The nanobody covers a patch of an EthD domain-containing protein from Elsinoe australis where helices lie beside β-strands. The strands and neighbouring helical turns offer greasy side chains, while charged and polar residues line the exposed helical surface. All structures and binding effects described here come from computation, and none is an experimental measurement.

Target sequence: MSDGKFSIQVLYPASAAPTFNMDYYINVHVKKATDAFKDAGILSCIVSQLDPSSGYCVSTMMIFESKEAVEKNMSGPVAEELRNDVPNFSSEEPISLAGGVVSML

Starting nanobody: QVQLQESGGGLVQAGGSLRLSCAASGRDFSKYVMGWFRQAPGKEREFVATVDSNGRLIVYADFVKGRFTLSRDNAKNMVYLQMNSLKPEDTAVYYCGAAPFWFLFDSPKLYAYWGQGTQVTVSS

Backbone model:
């Protein structure tokens, strides 16, 4: 059942790949995000290293129990902290995609 | 943190045009998503248009229907909303907002910084 669940996908351009610090990303950046969101409706967080031929090198997919959970988590100061942390692991700014989950199999 | 100031509002007849400007000060303007919202008396802020940090993605509310054009100039720390073919229902205070990430861009809750607003009044 996926009714009401909401997804965010963060994608880092392939041009970030040569210097992307995956250990920092997972153990510091993503950990900070998931720790901040653990009591506020985050359901999963999947980090994938992508084939750069796709145009992107790293993907992080997060599923939240609702759109409201995303708004609550991302309306506080942690969002600014996460944005300001990007230069510590990536030479490129990511893009973000968001939408309602319509099916999970 | 970012400080925002809108300008360019005023009184215009239906069918007319206005260009709104949003001047940003503070560091790292080029890393923020920028959006325009509007608020008529007694109503909640309504999404108008938003642009991602590097200008690649621009989204407009359905009611815009090609009448408004959003752009940003990261070198000058400016955002512009060109409004053409204005209608009386476009009358509102227009707010410029900045958000740290590109998602839920039509939700005012995700915009961390706001300007003071500029009044647009369209007479019939």
């Amino acid at each position: 059942m996926s009714d009401g669940k909401f997804s965010i996908q963060v994608l880092y351009p392939a041009s970030a790949a040569p210097t992307f610090n995956m250990d920092y990303y997972i153990n510091v950046h993503v950990k900070k995000a998931t720790d901040a969101f653990k009591d506020a409706g985050i359901l999963s967080c999947i980090v994938s290293q992508l084939d750069p031929s796709s145009g992107y090198c790293v993907s992080t997919m997060m599923i939240f129990e609702s759109k409201e959970a995303v708004e609550k988590n991302m309306s506080g100061p942690v969002a600014e902290e996460l944005r300001n942390d990007v230069p510590n692991f990536s030479s490129e700014e990511p893009i973000s995609l968001a939408g309602g989950v319509v099916s999970m199999l | 943190q970012v400080q925002l100031q809108e300008s360019g509002g005023g009184l215009v007849q239906a069918g007319g045009s206005l260009r709104l400007s949003c001047a940003a000060s503070g560091r790292d303007f080029s890393k923020y998503v920028m959006g325009w919202f509007r608020q008529a008396p007694g109503k909640e802020r309504e999404f108008v248009a938003t642009v991602d940090s590097n200008g690649r993605l621009i989204v407009y509310a359905d009611f815009v229907k090609g009448r408004f054009t959003l752009s940003r100039d990261n070198a000058k720390n400016m955002v512009y909303l060109q409004m053409n073919s204005l209608k009386p229902e476009d009358t509102a205070v227009y707010y410029c907002g900045a958000a740290p990430f590109w998602f839920l861009f039509d939700s005012p809750k995700l915009y961390a910084y706001w300007g003071q607003g500029t009044q647009v009044t369209v007479s019939s």

Numbering runs sequentially along each chain, not by an antibody scheme. The binder's CDR3 does most of the covering, reaching from target F6 and I8 on the strands to E71, M74, E80 and R83 on the helices, with CDR1 alongside. Mutations are always in the binder, and each variant is compared with its parent, the best design up to that point.

Y113F removes the hydroxyl from a CDR3 tyrosine that hydrogen-bonds to target E80. The mutation is predicted to weaken binding. The complex can no longer be modelled reliably, so there are no new contacts to read. Since only the hydroxyl differs, its bond to the carboxylate probably helps anchor the loop.

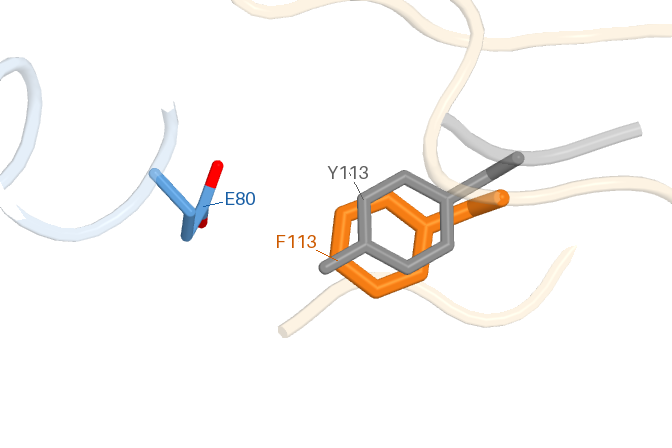
Y113F beside target E80, with the old side chain in gray, the new one in orange and the target in blue. The close-ups each come from a single predicted structure, whose polar contacts are dashed; the text goes by what most predictions agree on, which may be fewer bonds.

Y32N, P100L and F101V come together. In the parent, Y32 of CDR1 hydrogen-bonds to target E80, P100 of CDR3 rests on A79 and R83, and F101 covers those two and M74. Predicted affinity is essentially unchanged. The binder shifts: N32 and L100 only graze the target, while V101 keeps M74 and makes a backbone hydrogen bond to R83. Binder W102 now reaches target L82 and S96, which may offset what is lost. The parent stays.

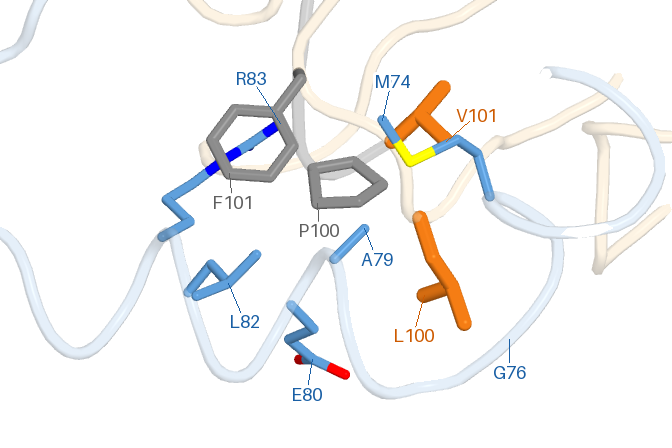
F101V and P100L with target M74, A79, E80 and R83.

P100F replaces the proline lying on target A79 and R83, and F105P replaces a CDR3 residue with no lasting target contact. This variant outperforms its parent in silico, and both mutations are carried forward. F100 spreads over target S75, A79 and E80, while P105 stays off the target. The ring may cover more helical surface, and the new proline may stiffen the loop, but their contributions cannot be separated.

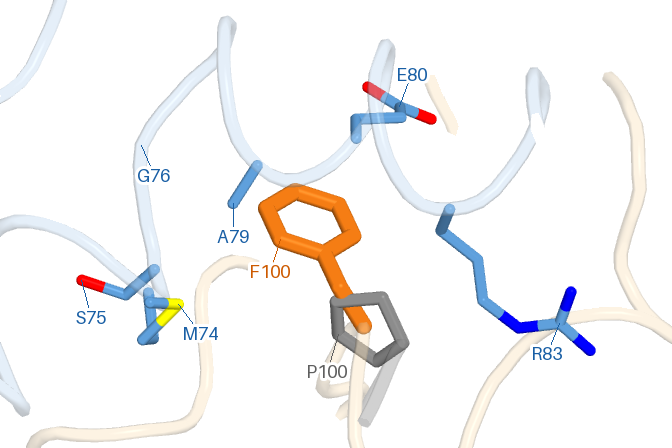
P100F with target S75, A79, E80 and R83.

S107T adds a methyl group to the CDR3 serine that hydrogen-bonds to target E71. Predicted affinity holds level, and serine is retained. T107 leans against E71 without the hydrogen bond, suggesting that this particular bond can be traded for simple contact.

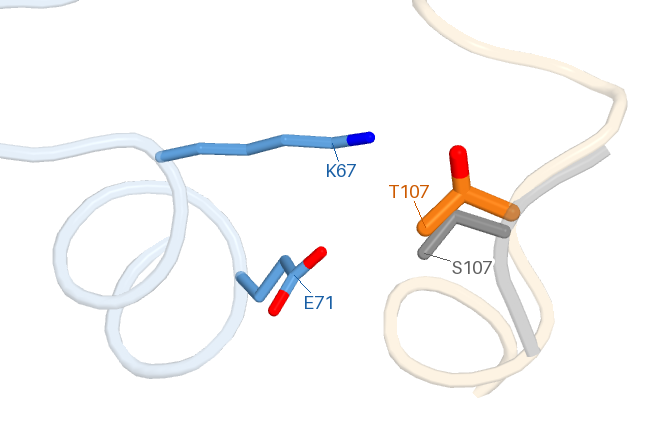
S107T near target K67 and E71.

Y32S shortens the tyrosine bonded to target E80, and L110M changes a CDR3 leucine seated on E71 and M74. Together they are predicted to weaken binding sharply. No dependable binding geometry emerges. Serine probably cannot reach E80, and flexible methionine may fill the leucine's place less firmly. The earlier variant containing Y32N held level, so losing the tyrosine is not always costly.

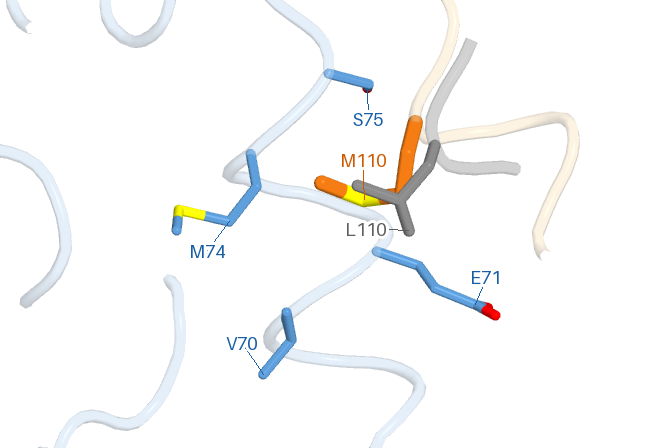
L110M with target V70, E71, M74 and S75.

In CDR3, L104Y enlarges a leucine touching target F6 and K67, and K109R swaps a lysine lying against E71. The variant performs on a par with its parent in silico and is not kept. Y104 additionally reaches E71 and A98, and R109 forms a salt bridge with E71 and a backbone hydrogen bond to S75. Binder L110 loses target M74, however, so the gains may be cancelled nearby.

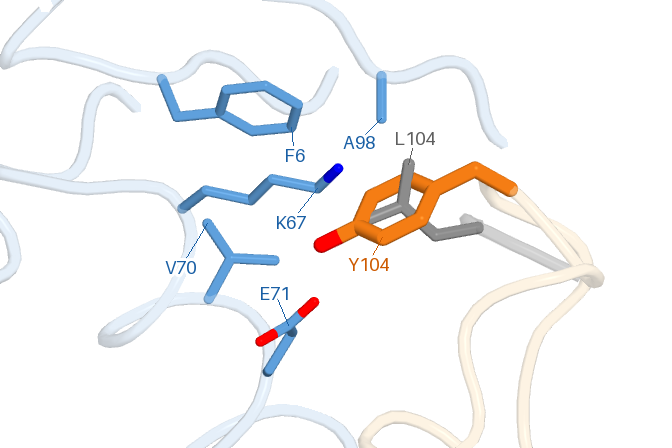
L104Y with target F6, K67, E71 and A98.

L104F, L110F and Y113E alter the leucine on target F6 and K67, the leucine on E71 and M74, and the tyrosine bonded to E80. Predicted affinity falls steeply. The placement of the binder becomes uncertain, leaving only chemical inference: E113 would bring a negative charge toward E80, and a ring at 110 may be too bulky for the helix surface.

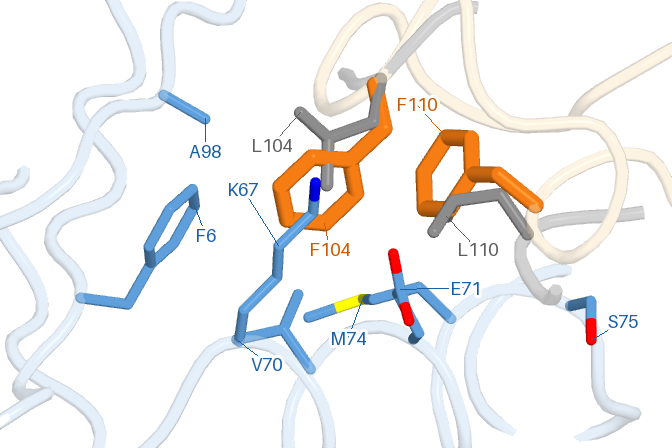
L104F and L110F with target F6, K67, E71 and M74.

S107A removes the hydroxyl bonded to target E71, while L110K puts a charge in place of the leucine on E71 and M74. The pair underperforms badly in silico, again without a trustworthy model of the complex. Lysine might seem a good partner for E71, but it probably suits the greasy M74 poorly. The missing hydroxyl could also contribute.

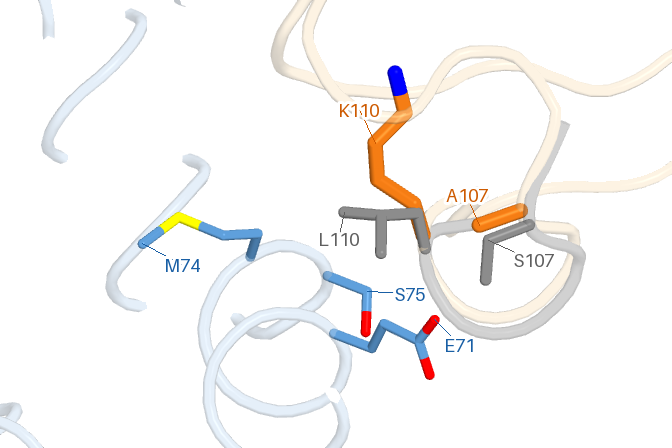
L110K and S107A with target E71, M74 and S75.

L57R changes a CDR2 leucine that has no consistent contact with the target. It is predicted to strengthen binding and joins the parent. R57 just brushes target S96, and backbone hydrogen bonds appear elsewhere, from binder Q1 to target E80 and from binder K109 to target S75. So light a touch hardly explains the gain, which may be indirect.

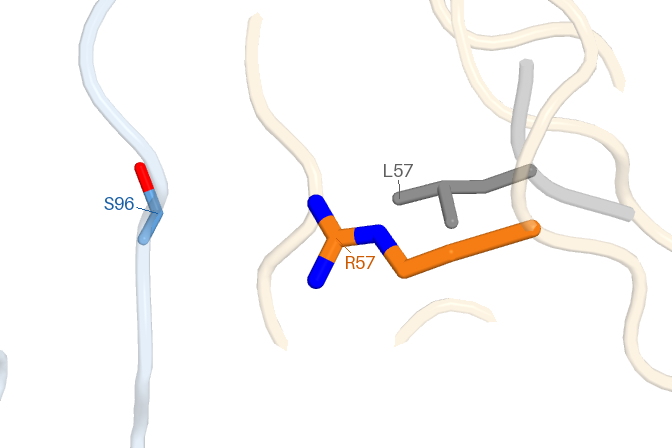
L57R near target S96.

F103I trims a CDR3 phenylalanine that lies across target I8, M74, S96, L97 and A98. Predicted affinity rises, and the mutation is carried forward. I103 has a smaller footprint, centred on I8 and S96. A compact, branched side chain may fit against these strands more comfortably than a ring, even though it touches less.

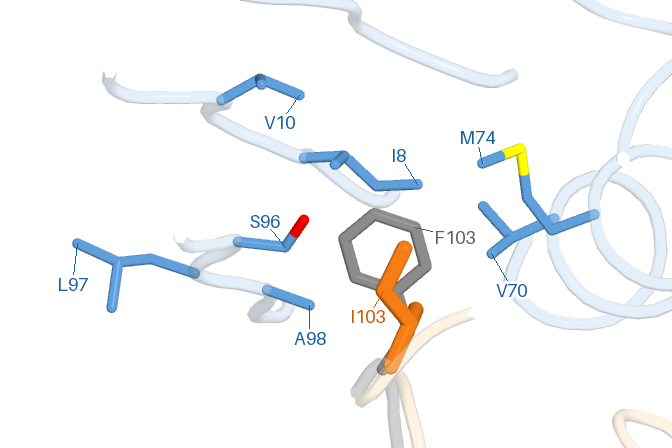
F103I with target I8, M74, S96, L97 and A98.

D28G removes a CDR1 aspartate that grazes target N84. There is no appreciable change in predicted binding, so the parent stands. G28 stays clear of the target, while binder Y32 gains contact with R83. The aspartate appears dispensable.

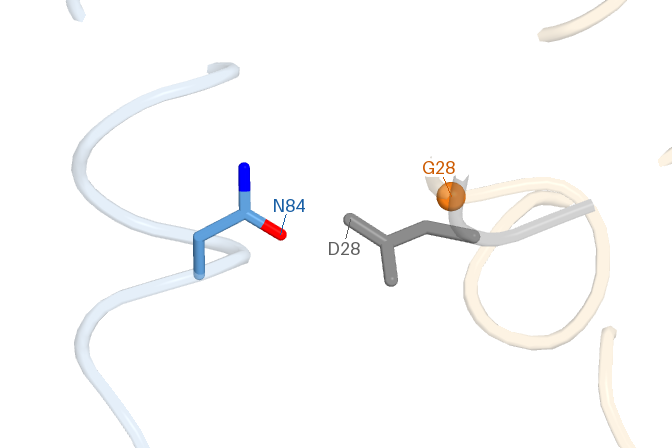
D28G near target N84.

I58T makes a CDR2 isoleucine that sits off the interface more polar. In silico, the variant matches its parent and is not adopted. T58 does not engage the target either, which fits the neutral result.

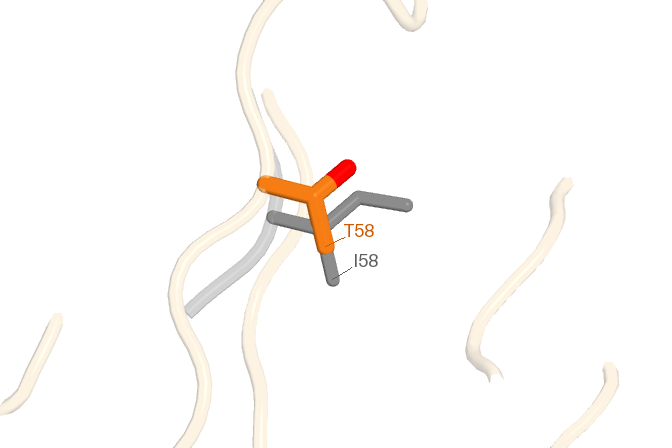
I58T, with no target residue close enough to be drawn.

R57Q, F100R and L110I replace the arginine brushing target S96, the phenylalanine on S75, A79 and E80, and the leucine on E71 and M74. The combination is predicted to weaken binding greatly. Q57 loses the target, and I110 keeps the leucine's partners. R100 makes a salt bridge with E80 and hydrogen bonds to G76 and R83, but leaves S75. Those polar bonds may not repay the cost of stripping water from a charge, though losing R57 could matter too.

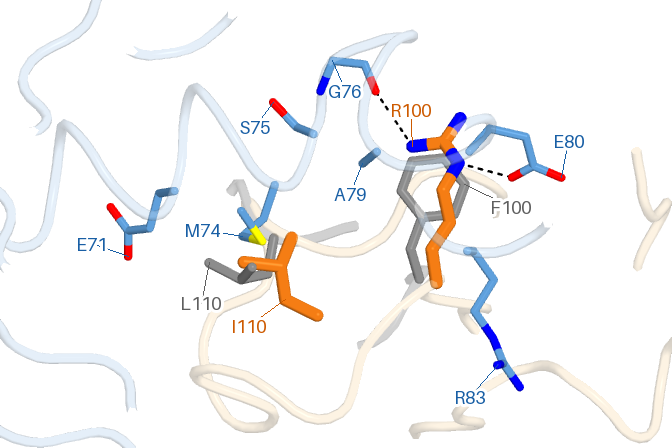
F100R and L110I with target E71, M74, G76, E80 and R83.

F101E, S107R and L110R introduce charges in place of the phenylalanine on target M74, A79 and R83, the serine bonded to E71, and the leucine on E71 and M74. Predicted affinity falls. The binder shifts, and salt bridges form from E101 to target R83 and from R107 to target E71. Yet R107 also approaches target K67, and R110 nears R83. Repulsion between these like charges, the missing ring over M74 and the loss of Y32's bond to E80 plausibly outweigh the new pairings.

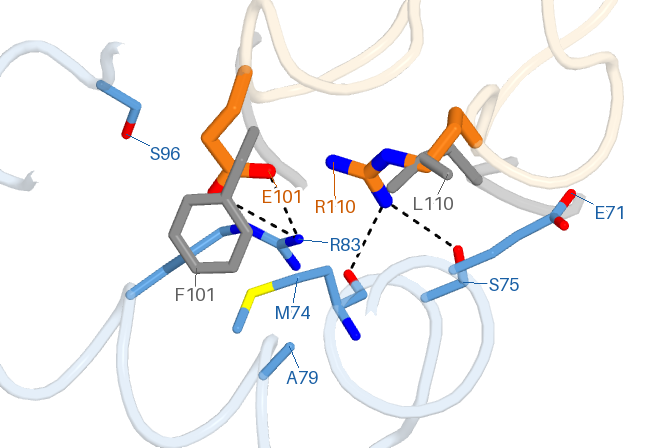
L110R and F101E with target E71, M74, S75 and R83.

F100Q, A112S and Y113H change the ring on target S75, A79 and E80, a CDR3 alanine just touching S75, and the tyrosine that rests on and hydrogen-bonds to E80. This variant underperforms by a wide margin in silico. Q100 keeps E80 and hydrogen-bonds to R83 but gives up S75 and A79, while S112 and H113 hold no lasting contact. Reduced nonpolar coverage and a histidine too short to reach E80 are likely contributors.

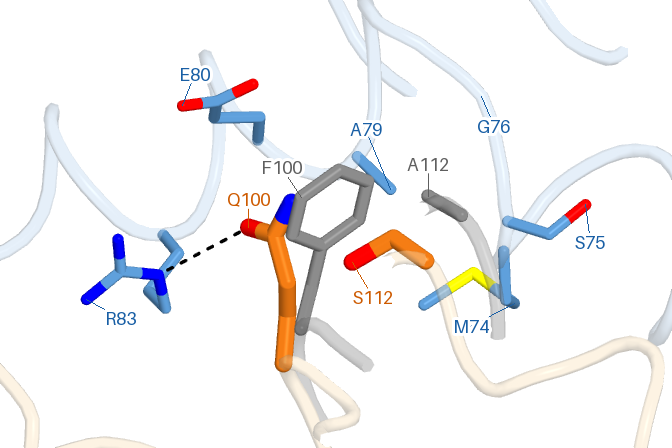
F100Q and A112S with target S75, A79, E80 and R83.

D28G and I58T return alongside L110I, replacing the aspartate grazing target N84, the isoleucine off the interface, and the leucine on E71 and M74. The variant is predicted to strengthen binding, and all three are carried forward. I110 rests on E71, and binder Y32 gains contact with R83 and a hydrogen bond to N84. Because the other two mutations were neutral singly, L110I or an interplay among them may be responsible. The earlier loss with L110I now looks more likely to stem from R57Q or F100R.

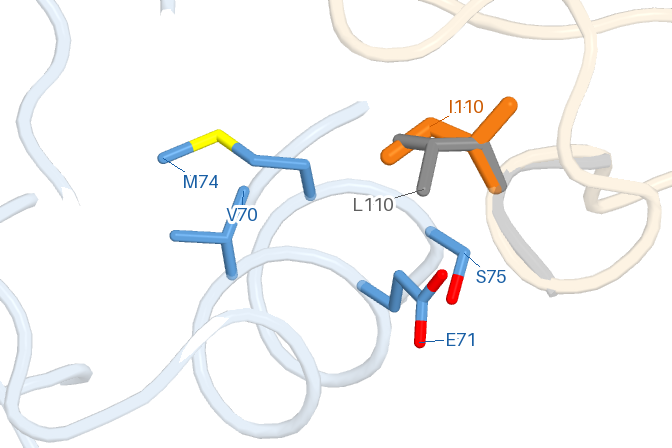
L110I with target V70, E71, M74 and S75.

Y113R exchanges the tyrosine lying against and bonded to target E80 for a positive charge. Predicted affinity falls, and the tyrosine stays. R113 forms a salt bridge with E80, but the ring's contact is gone, and binder Y32 loses R83 and N84. Together with Y113F, this suggests that the site needs both ring and hydroxyl.

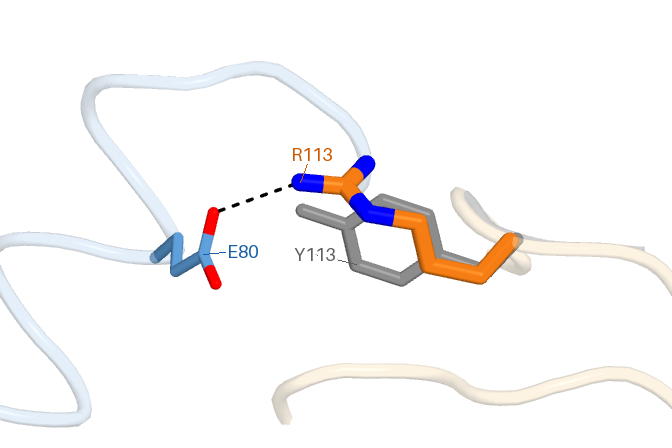
Y113R beside target E80.

F100W enlarges the ring that now covers target S75, A79, E80 and R83, and S107A removes the hydroxyl bonded to E71. These mutations are predicted to weaken binding substantially. W100 retains only E80 and R83, A107 merely touches E71, and binder Y32 loses its hydrogen bonds to E80 and N84. Tryptophan may crowd the neighbouring CDR1, although S107A has now appeared in two heavy losses and may share responsibility.

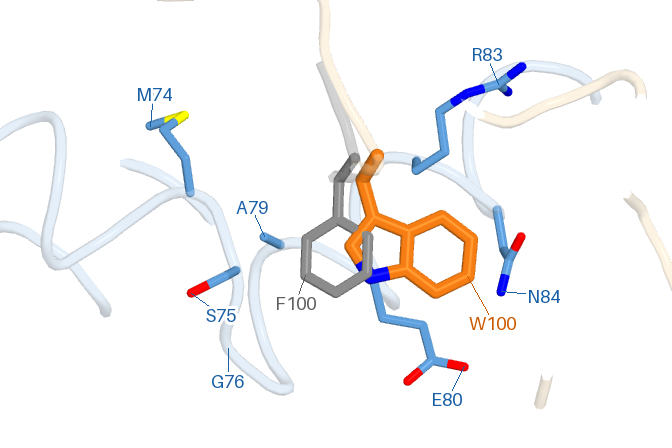
F100W with target S75, A79, E80, R83 and N84.

The best design overall carries D28G, L57R, I58T, P100F, F103I, F105P and L110I. It far outperforms the starting nanobody in silico, and its interface is modelled with confidence.

Final nanobody: QVQLQESGGGLVQAGGSLRLSCAASGRGFSKYVMGWFRQAPGKEREFVATVDSNGRRTVYADFVKGRFTLSRDNAKNMVYLQMNSLKPEDTAVYYCGAAFFWILPDSPKIYAYWGQGTQVTVSS

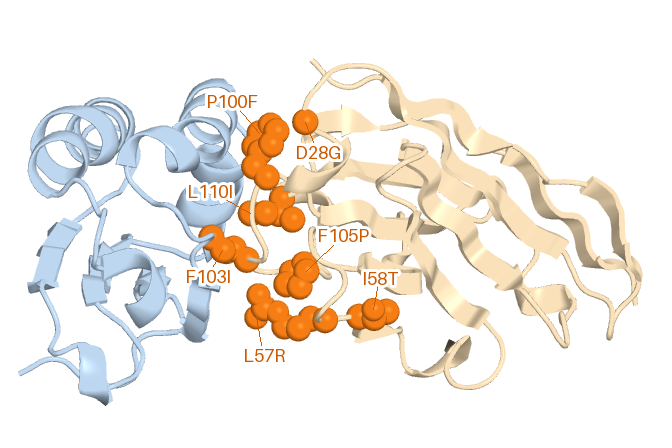
The final complex, with the target in pale blue, the binder in pale orange and the side chains that differ from the start as orange spheres.

For this target, the predictions favor well-fitted hydrophobic side chains in CDR3, flanked by neutral hydrogen-bond donors. Binder F100 and F101 cover the helical stretch from target M74 to R83. A compact I103 sits on target I8, M74 and S96, and L104 covers F6 and K67, where a variant with tyrosine also holds level. Position 110 does best with isoleucine or leucine against target E71.

Among the polar contacts, the clearest predicted preference is for Y113 on target E80, supported by binder Y32 on E80, R83 and N84. A small hydroxyl-bearing residue suits position 107 beside target E71. Arginine is favored at 57 despite its faint contact, whereas 28 and 58 tolerate change.

The predictions argue against replacing Y113, against polar or oversized residues at 100, and against charged or bulky ones at 110, although the evidence at those last two positions comes from combined mutations. The target's exposed charges invite salt bridges, but no variant that adds one improves predicted binding.